Engineer: The target is epoxyqueuosine reductase from Methanobacteriales, and the binder is a 77-residue minibinder.

Target sequence: MEKLENYAHSIGITSIGYTKIPPELINEGKSILFSNAIVLTMEMDNDLIITDPGAEAQALNDAHYEKLGNMTYQIADYLRENGFAAESAHPYGGVVKFSPLAQEAGLGWVGQSGLLITPVSGPRQKVSAVFTSIENLPIKTDDEHSWITEYCNRCGKCIKACPENALIETETCCGGKETEFVEERCIGCSEGCTYCIEDCPFDEKEYIDIKNRFDRLNGKLRDRMKTKA

Starting binder: NNYSEEEVEELLNYLEEFEEDVFGGEDGDEFLDMFRFDILVKIFKEAAIVNGIGKGMSEDQIEEIAEAFLREVLRRR

Co-folded model of the target and the binder:
């Protein structure tokens, strides 16, 4: 694993995680040969993030997908050269739900926008995977990033940032809130849209600083909201 | 309205104290920016209710005053 990780970083991969693929993350009508996944991220360039949707943004986005796709093929070939079977999951391929898969691999947590939020890159990454015959992957099972759900429920900046109102918030029957993604309204990442990334606090600020502030604020609120006997 | 001036003043004094205590420090602007406005209103309302402030007022009346208070807080910053 250390040699694989060193190789991956040397070709431009930002983060690597490992997981067994939950069957529910395989898209309808798709199948995969191997149930173990090496999940890969590549941080997006600032140029793509700050460029409005249009031909330039689309070209930058396509170049990012092509770059990650090629790196994904290189990782698969590296595994084959080392005696393991491999099946590339190109970021365009549509075989699995990549952001939830990356969450299962311990890389981060899926935010309210549906995008993966990681400590290293915030929401600013593309995700791919390699499915493999390797049996002894160093799979982590903790959920250290799960606090992001509570944070996002209180934040909502990505919902306000969407110019097409593709993220719709509704109240549940129990008084909670639920966010629905209306795909047909969304301009689309494939068209170079990054507004929900750009306005996300995790894109602007350091992950650990956000977590520390969130924990401190929750502590203050808990202290002030205790009922008196 | 149906509530006394004394109850409104008590509520406003509590909201000012709560705002200073939780949001008045070095990180205060960051904390206010972290949550969307409707969540902040609910936080201030619930804090008052849980601490027994505004007992002669309905939950909606407390929320209305908390909302007006918070709009002023955000305007001042």
């Amino acid at each position: 694993m250390e040699k694989l990780e060193n190789y991956a970083h040397s070709i431009g991969i930002t983060s690597i995680g490992y997981t067994k693929i939950p069957p529910e993350l395989i898209n309808e009508g798709k199948s995969i040969l191997f149930s173990n996944a090496i999940v890969l991220t590549m941080e997006m360039d600032n140029d793509l993030i700050i460029t409005d949707p249009g031909a330039e943004a689309q070209a930058l986005n396509d170049a990012h997908y092509e770059k990650l796709g090629n790196m994904t093929y290189q990782i698969a070939d590296y595994l084959r050269e080392n005696g393991f079977a491999a099946e590339s999951a190109h970021p365009y391929g549509g075989v699995v739900k990549f952001s939830p898969l990356a969450q299962e691999a311990g890389l981060g947590w899926v935010g309210q926008s549906g995008l993966l939020i990681t400590p290293v890159s915030g929401p600013r990454q593309k995700v791919s995977a390699v499915f493999t015959s390797i049996e002894n992957l160093p799979i982590k099972t903790d959920d250290e990033h799960s606090w992001i759900t509570e944070y996002c429920n209180r934040c909502g900046k990505c919902i306000k940032a969407c110019p097409e109102n593709a993220l719709i918030e509704t109240e549940t029957c129990c008084g909670g809130k639920e966010t629905e993604f209306v795909e047909e309204r969304c301009i689309g990442c494939s068209e170079g849209c990054t507004y929900c990334i750009e306005d996300c606090p995790f894109d602007e600020k350091e992950y650990i600083d956000i977590k520390n502030r969130f924990d401190r604020l929750n502590g203050k609120l808990r202290d002030r909201m205790k009922t008196k006997a | 309205n149906n509530y006394s001036e004394e109850e409104v003043e008590e509520l406003l004094n509590y909201l000012e104290e709560f705002e200073e205590d939780v949001f008045g420090g070095e990180d205060g602007d960051e904390f206010l920016d972290m949550f969307r406005f409707d969540i902040l209103v609910k936080i201030f309302k619930e804090a008052a209710i849980v601490n027994g402030i505004g007992k002669g007022m309905s939950e909606d009346q407390i929320e209305e005053i908390a909302e007006a208070f918070l709009r002023e807080v955000l305007r001042r910053r």

What does the site look like?

Analyst: It is largely helical and positively charged. The target's Phe214, Leu217, Leu221 and Met225 form a hydrophobic strip bordered by Arg213, Arg216, Lys220 and Arg224, while its Arg154, Lys157, Glu169 and Lys177 offer further charged partners. All the structures and binding outcomes here are computed estimates, and none has been measured.

Engineer: In the binder's first helix, what does Glu17 to Asp do?

Analyst: It is predicted to improve binding, and this design becomes the running best. Both acids form a salt bridge with the target's Arg224. The shorter aspartate may give up less flexibility to make it, but the contacts alone don't explain the gain.

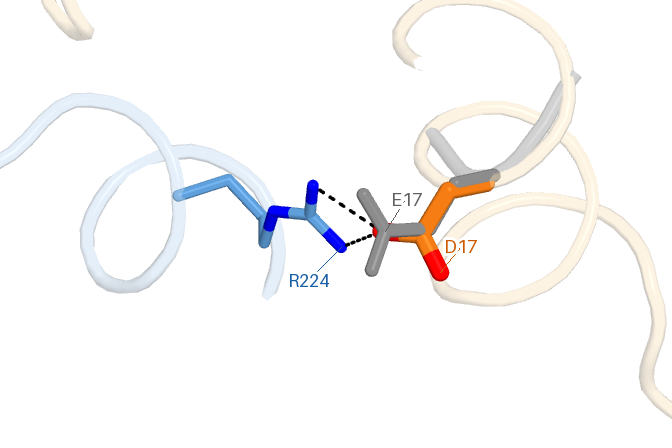
Binder Glu17 to Asp beside target Arg224, with the old side chain gray, the new one orange and the target blue. Throughout, dashed lines are the polar contacts of just the one model drawn; only those that persist from model to model count as bonds in the text.

Engineer: What about Phe35 to Tyr, in the loop between the binder's second and third helices?

Analyst: Predicted binding is impaired, so phenylalanine stays. Its ring lies against the target's Arg154, Phe214 and Leu217, whereas tyrosine keeps Arg154 and exchanges the others for Leu221. The binder's Asp17 also loses its salt bridge, and its Phe23 leaves target Leu217, suggesting that accommodating the hydroxyl disturbs the first helix in this design.

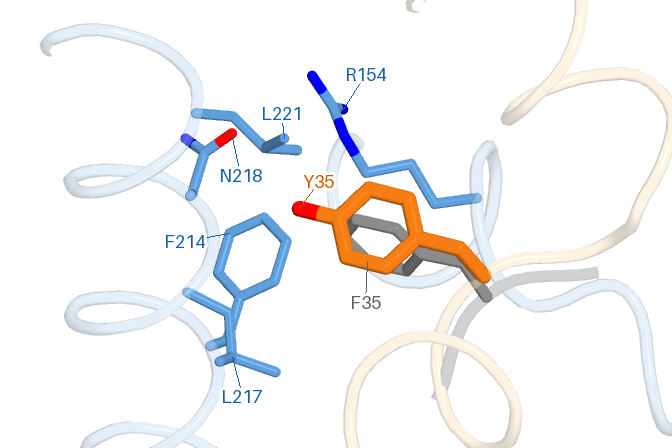
Binder Phe35 to Tyr among target Arg154, Phe214, Leu217, Asn218 and Leu221.

Engineer: And Phe35 to Leu, together with Phe18 to Glu in the first helix?

Analyst: The pair is predicted to impair binding and is dropped. Glu18 still rests against target Arg224, but Leu35 misses target Phe214, which the ring reaches. Losses elsewhere include the binder's Asp17 salt bridge and its Ala47 contact with target Met225. Reduced hydrophobic coverage is a plausible cause, though neither substitution can be blamed alone.

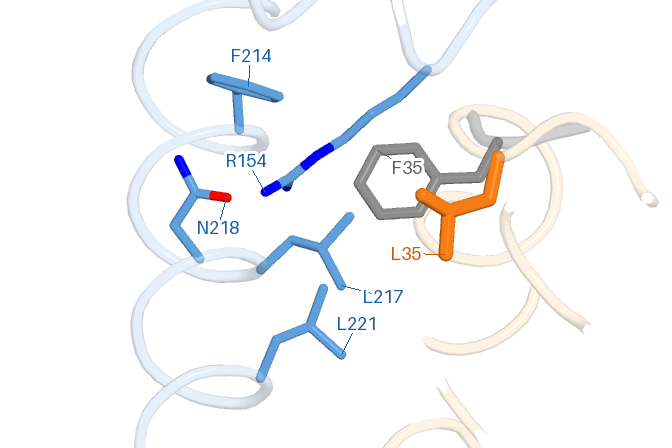
Binder Phe35 to Leu, shown with target Arg154, Phe214 and Leu217.

Engineer: How does Phe23 to Met, also in the first helix, fare?

Analyst: It impairs modelled binding, leaving the running best unchanged. Phenylalanine touches the target's Leu217, while methionine finds no lasting partner. Salt bridges from binder Asp17 to target Arg224 and from binder Asp27 to target Arg213 also disappear. A rigid ring may brace this region better than a flexible chain.

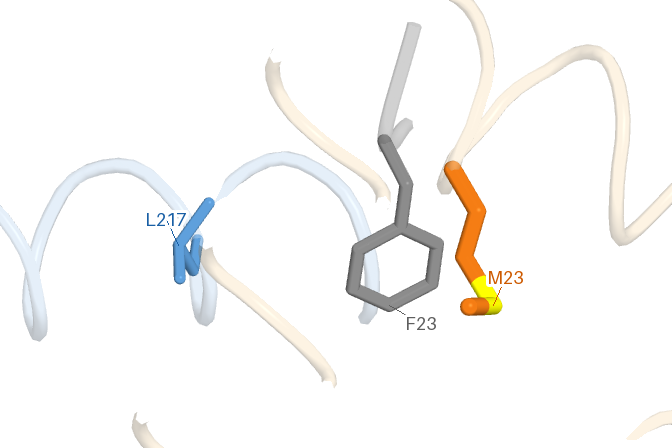
Binder Phe23 to Met near target Leu217.

Engineer: And Phe23 to Tyr?

Analyst: Binding is predicted to improve, and Tyr23 joins Asp17 in the running best. Tyrosine preserves the contact with target Leu217, consistent with a preference for an aromatic ring here. Binder Asp38 also regains a salt bridge to target Lys177 seen in the starting design. The hydroxyl has no evident target partner, so its advantage is unclear.

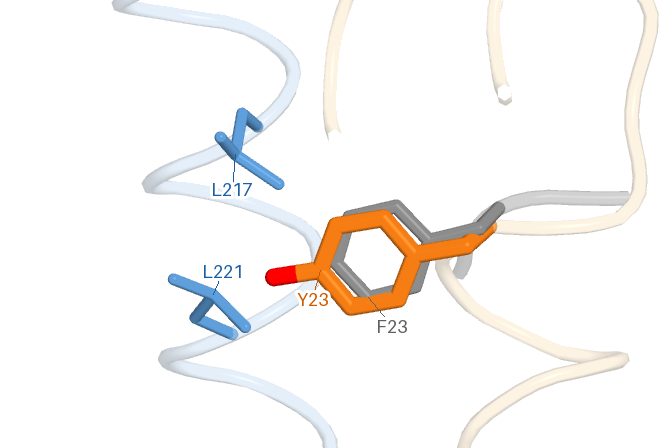
Binder Phe23 to Tyr with target Leu217 and Leu221.

Engineer: What happens with Phe18 to Val plus Asn51 to Ser, in the third helix?

Analyst: This design is predicted to impair binding severely and is set aside. In the running best, Phe18 leans on the target's Arg224 and Asn51 hydrogen-bonds to that residue's backbone. Shorter side chains might lose both holds, but the variant cannot be placed reliably on the target, so its contacts are unknown.

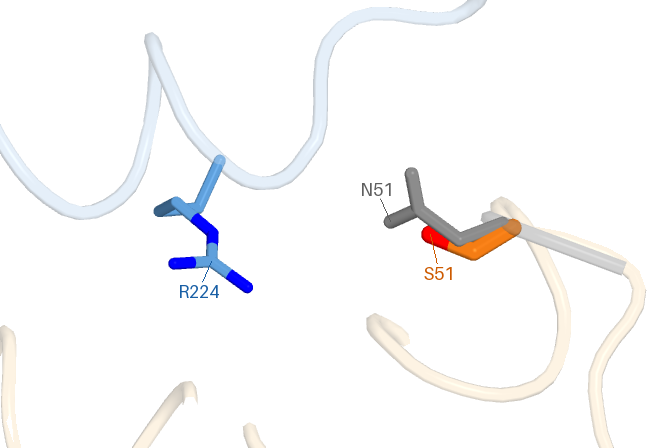
Binder Asn51 to Ser near target Arg224, with the variant overlaid on the earlier design's pose.

Engineer: In the second helix, what does Phe31 to Tyr do?

Analyst: Predicted binding is essentially unchanged, and Phe31 is retained. Either ring sits against the target's Arg213, Leu217 and Lys220. Arginine and lysine have hydrocarbon stems that can support a ring, and the added hydroxyl appears to contribute little.

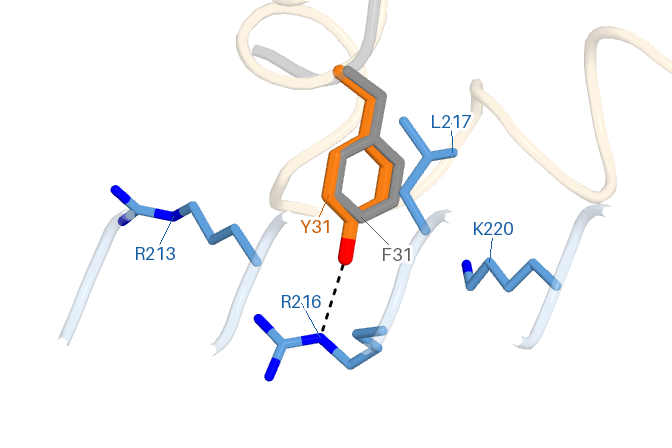
Binder Phe31 to Tyr among target Arg213, Arg216, Leu217 and Lys220.

Engineer: How about Asp38 to Ser with Ile39 to Glu, early in the third helix?

Analyst: Together they are predicted to improve binding, and both enter the running best. Ser38 gives up the salt bridge to target Lys177 and makes no steady contact. Glu39 takes over that bridge while still lying against target Arg154, as isoleucine does. An acid may be better placed at position 39, between these basic residues, although the substitutions' effects aren't separated.

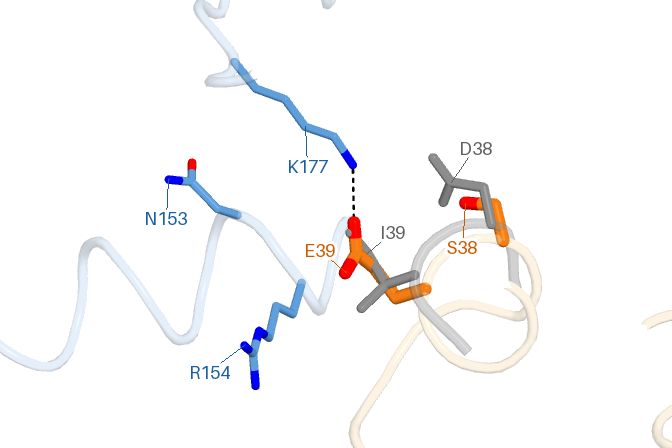
Binder Asp38 to Ser and Ile39 to Glu with target Asn153, Arg154 and Lys177.

Engineer: What comes of Asp17 to Pro combined with Glu39 to Ile?

Analyst: A large impairment is predicted, so neither is kept. The design removes the acids that pair with target Arg224 and Lys177, and no dependable bound arrangement emerges. Proline also lacks the backbone hydrogen that a helix needs and could distort the first helix, so this doesn't isolate the value of Glu39.

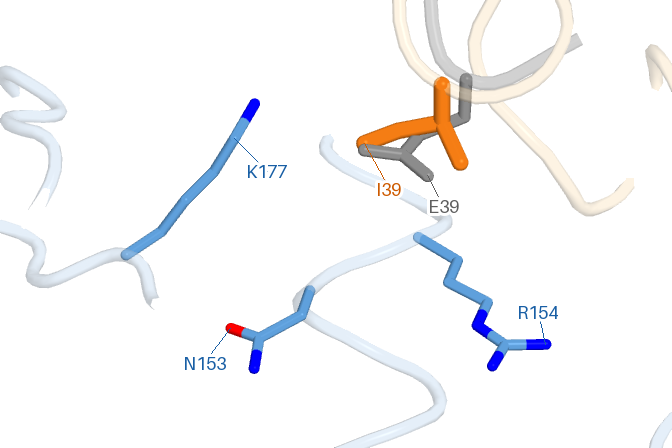
Binder Glu39 to Ile near target Asn153, Arg154 and Lys177.

Engineer: And Phe18 to Met by itself?

Analyst: Expected binding stays about level, and the running best keeps Phe18. Methionine also rests on target Arg224. The binder's Tyr14 and Val22 pick up contact with that arginine, while its Asp21 stops packing against it. An aromatic ring therefore seems dispensable at position 18.

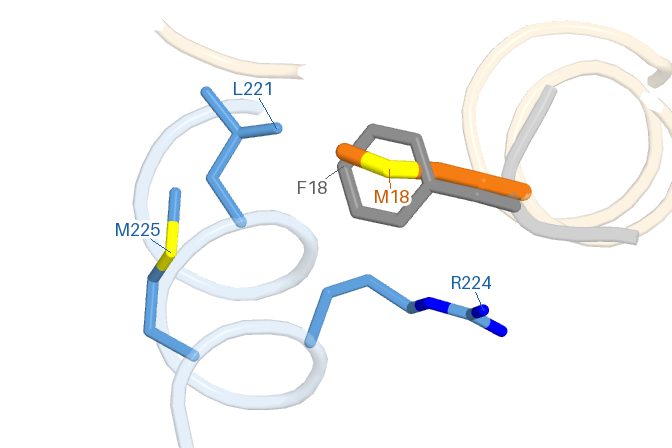
Binder Phe18 to Met beside target Leu221, Arg224 and Met225.

Engineer: What does Phe35 to Tyr do on the present running best?

Analyst: Here it leaves predicted binding about the same and isn't adopted. Tyrosine now retains the contacts with target Arg154, Phe214 and Leu217 and adds a hydrogen bond to target Asn218. With Tyr23, Ser38 and Glu39 in the binder, the hydroxyl seems tolerated, but its new bond may only repay the cost of leaving water.

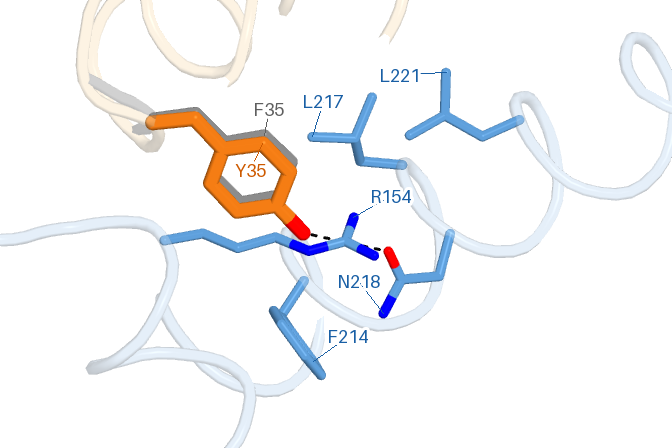
Binder Phe35 to Tyr with target Arg154, Phe214, Leu217 and Asn218.

Engineer: Take Glu30 to Asp and Phe31 to Trp, neighbours in the second helix.

Analyst: They are predicted to impair binding greatly and are discarded. Asp30 trades packing against target Arg213 for salt bridges to it and to Lys205. Trp31 leaves the target's Arg216 and Lys220 and reaches its Tyr151 and Phe214. Meanwhile, binder Met34 loses target Arg213 and Phe214, and binder Asp33 loses its bridge to target Lys157. The bulkier ring may displace Met34, though either substitution could contribute.

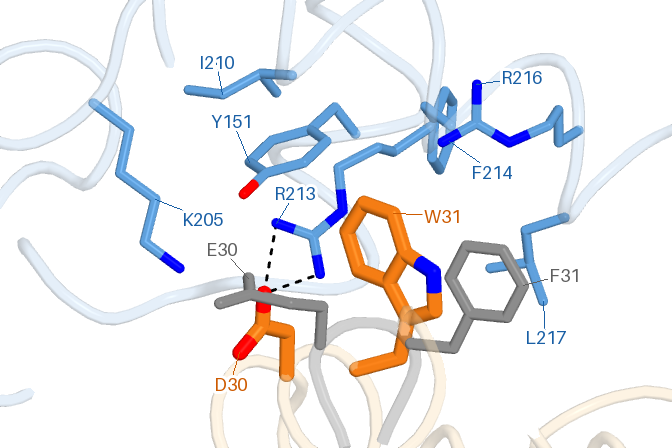
Binder Glu30 to Asp and Phe31 to Trp among target Tyr151, Lys205, Arg213, Phe214 and Leu217.

Engineer: What about Asp17 to Trp with Glu30 to Tyr?

Analyst: No appreciable change in binding is predicted, so the running best stands. Trp17 loses the bridge to target Arg224 without finding another steady partner, while Tyr30 lies against target Lys205 as well as Arg213. A gain might offset a loss, or both effects might be small.

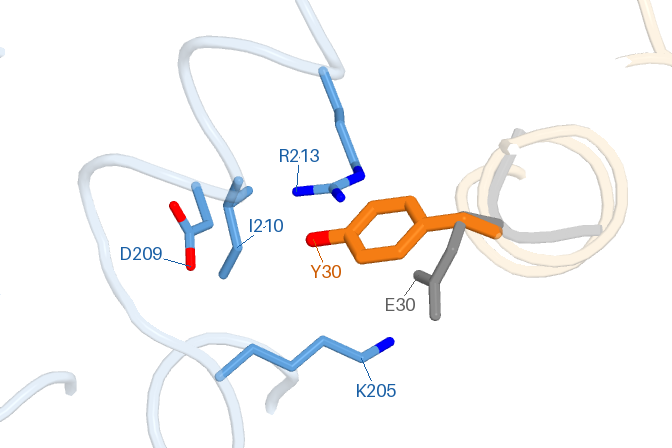
Binder Glu30 to Tyr near target Lys205, Asp209, Ile210 and Arg213.

Engineer: And Glu30 to Arg alone?

Analyst: That sharply impairs computed binding, and Glu30 stays. Contact with target Arg213 gives way to a backbone hydrogen bond with target Lys205, and binder Phe31 loses target Lys220. A positive side chain is probably repelled by this basic patch.

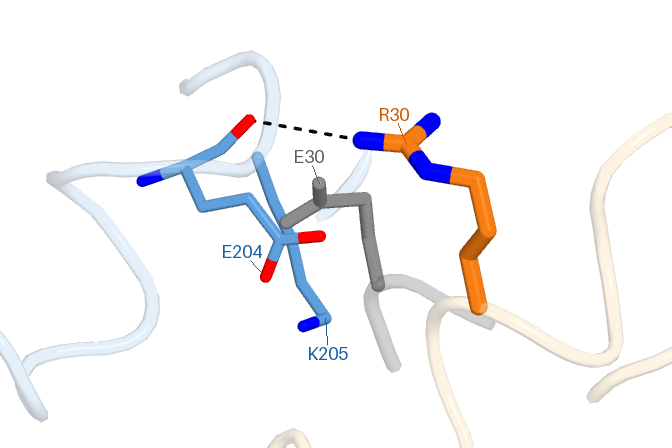
Binder Glu30 to Arg beside target Glu204 and Lys205, with the old binder overlaid on the new pose.

Engineer: Back in the loop, how does Arg36 to Tyr fare?

Analyst: It is predicted to impair binding heavily, so arginine remains. Arg36 forms a salt bridge with target Glu169 and hydrogen-bonds to the backbone of target Asn153. Tyrosine loses both interactions, although it keeps the backbone bond to target Arg154, hydrogen-bonds to Glu169 and touches more of the surrounding surface. Broader contact apparently cannot replace arginine's specific polar pairing.

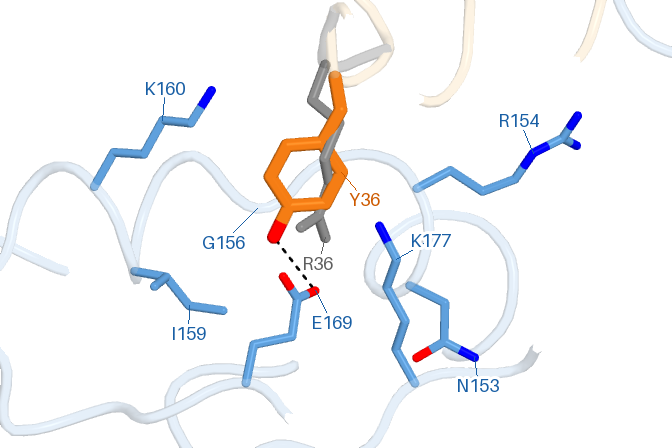
Binder Arg36 to Tyr with target Asn153, Arg154, Lys160, Glu169 and Lys177.

Engineer: What happens with Phe31 to Leu and Glu39 to Lys?

Analyst: Modelled binding is greatly impaired, and neither is carried forward. Leu31 keeps target Leu217 and gains Leu221 but loses Arg213, Arg216 and Lys220. Lys39 hydrogen-bonds to target Asn153, yet puts a positive charge beside target Lys177 in place of a salt bridge. The binder's Tyr23 and Phe35 also lose target Leu217. Repulsion and rearranged packing may both contribute.

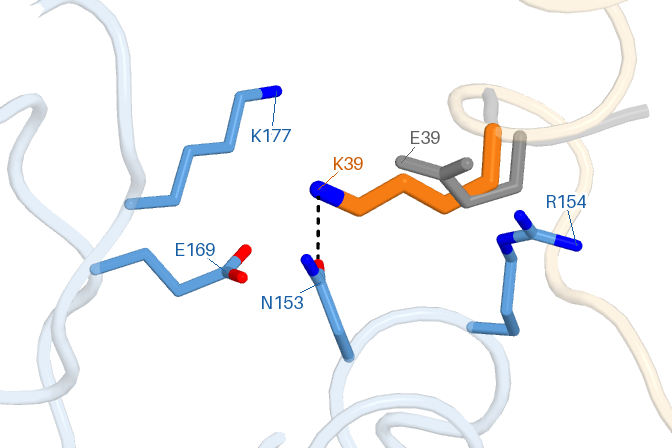
Binder Glu39 to Lys near target Asn153, Arg154, Glu169 and Lys177.

Engineer: Which design is best overall?

Analyst: The one carrying Glu17 to Asp, Phe23 to Tyr, Asp38 to Ser and Ile39 to Glu. It is predicted to bind far better than the start, with a confidently modelled interface.

Final binder: NNYSEEEVEELLNYLEDFEEDVYGGEDGDEFLDMFRFSELVKIFKEAAIVNGIGKGMSEDQIEEIAEAFLREVLRRR

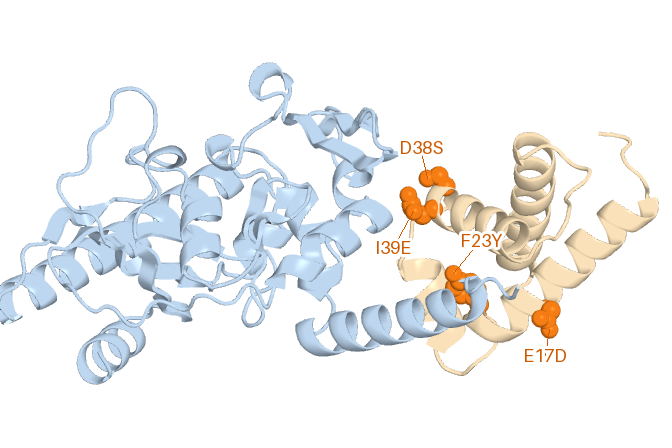
The whole final complex, with the target pale blue, the binder pale orange and side chains that differ from the start as orange spheres.

Engineer: So what does this target want from a binder?

Analyst: The predictions favor a hydrophobic centre edged with acids. The binder's Tyr23, Phe31 and Phe35 gather around target Leu217, with Met34 and Phe35 covering target Phe214. Binder Asp17, Asp21, Asp27, Asp33 and Glu39 pair with the surrounding arginines and lysines, while Arg36 supplies a positive partner for target Glu169. At target Arg224, phenylalanine or methionine suits binder position 18, alongside the hydrogen bond from binder Asn51.

They disfavor arginine at binder position 30, methionine at 23 and tyrosine at 36, and tyrosine at 35 is neutral at best. Proline at 17, lysine at 39, tryptophan or leucine at 31, leucine at 35, valine or glutamate at 18, aspartate at 30 and serine at 51 also look risky, though that evidence comes only from paired substitutions. Added contacts alone don't ensure better predicted binding: the favored designs keep the central rings seated and match the charges around them.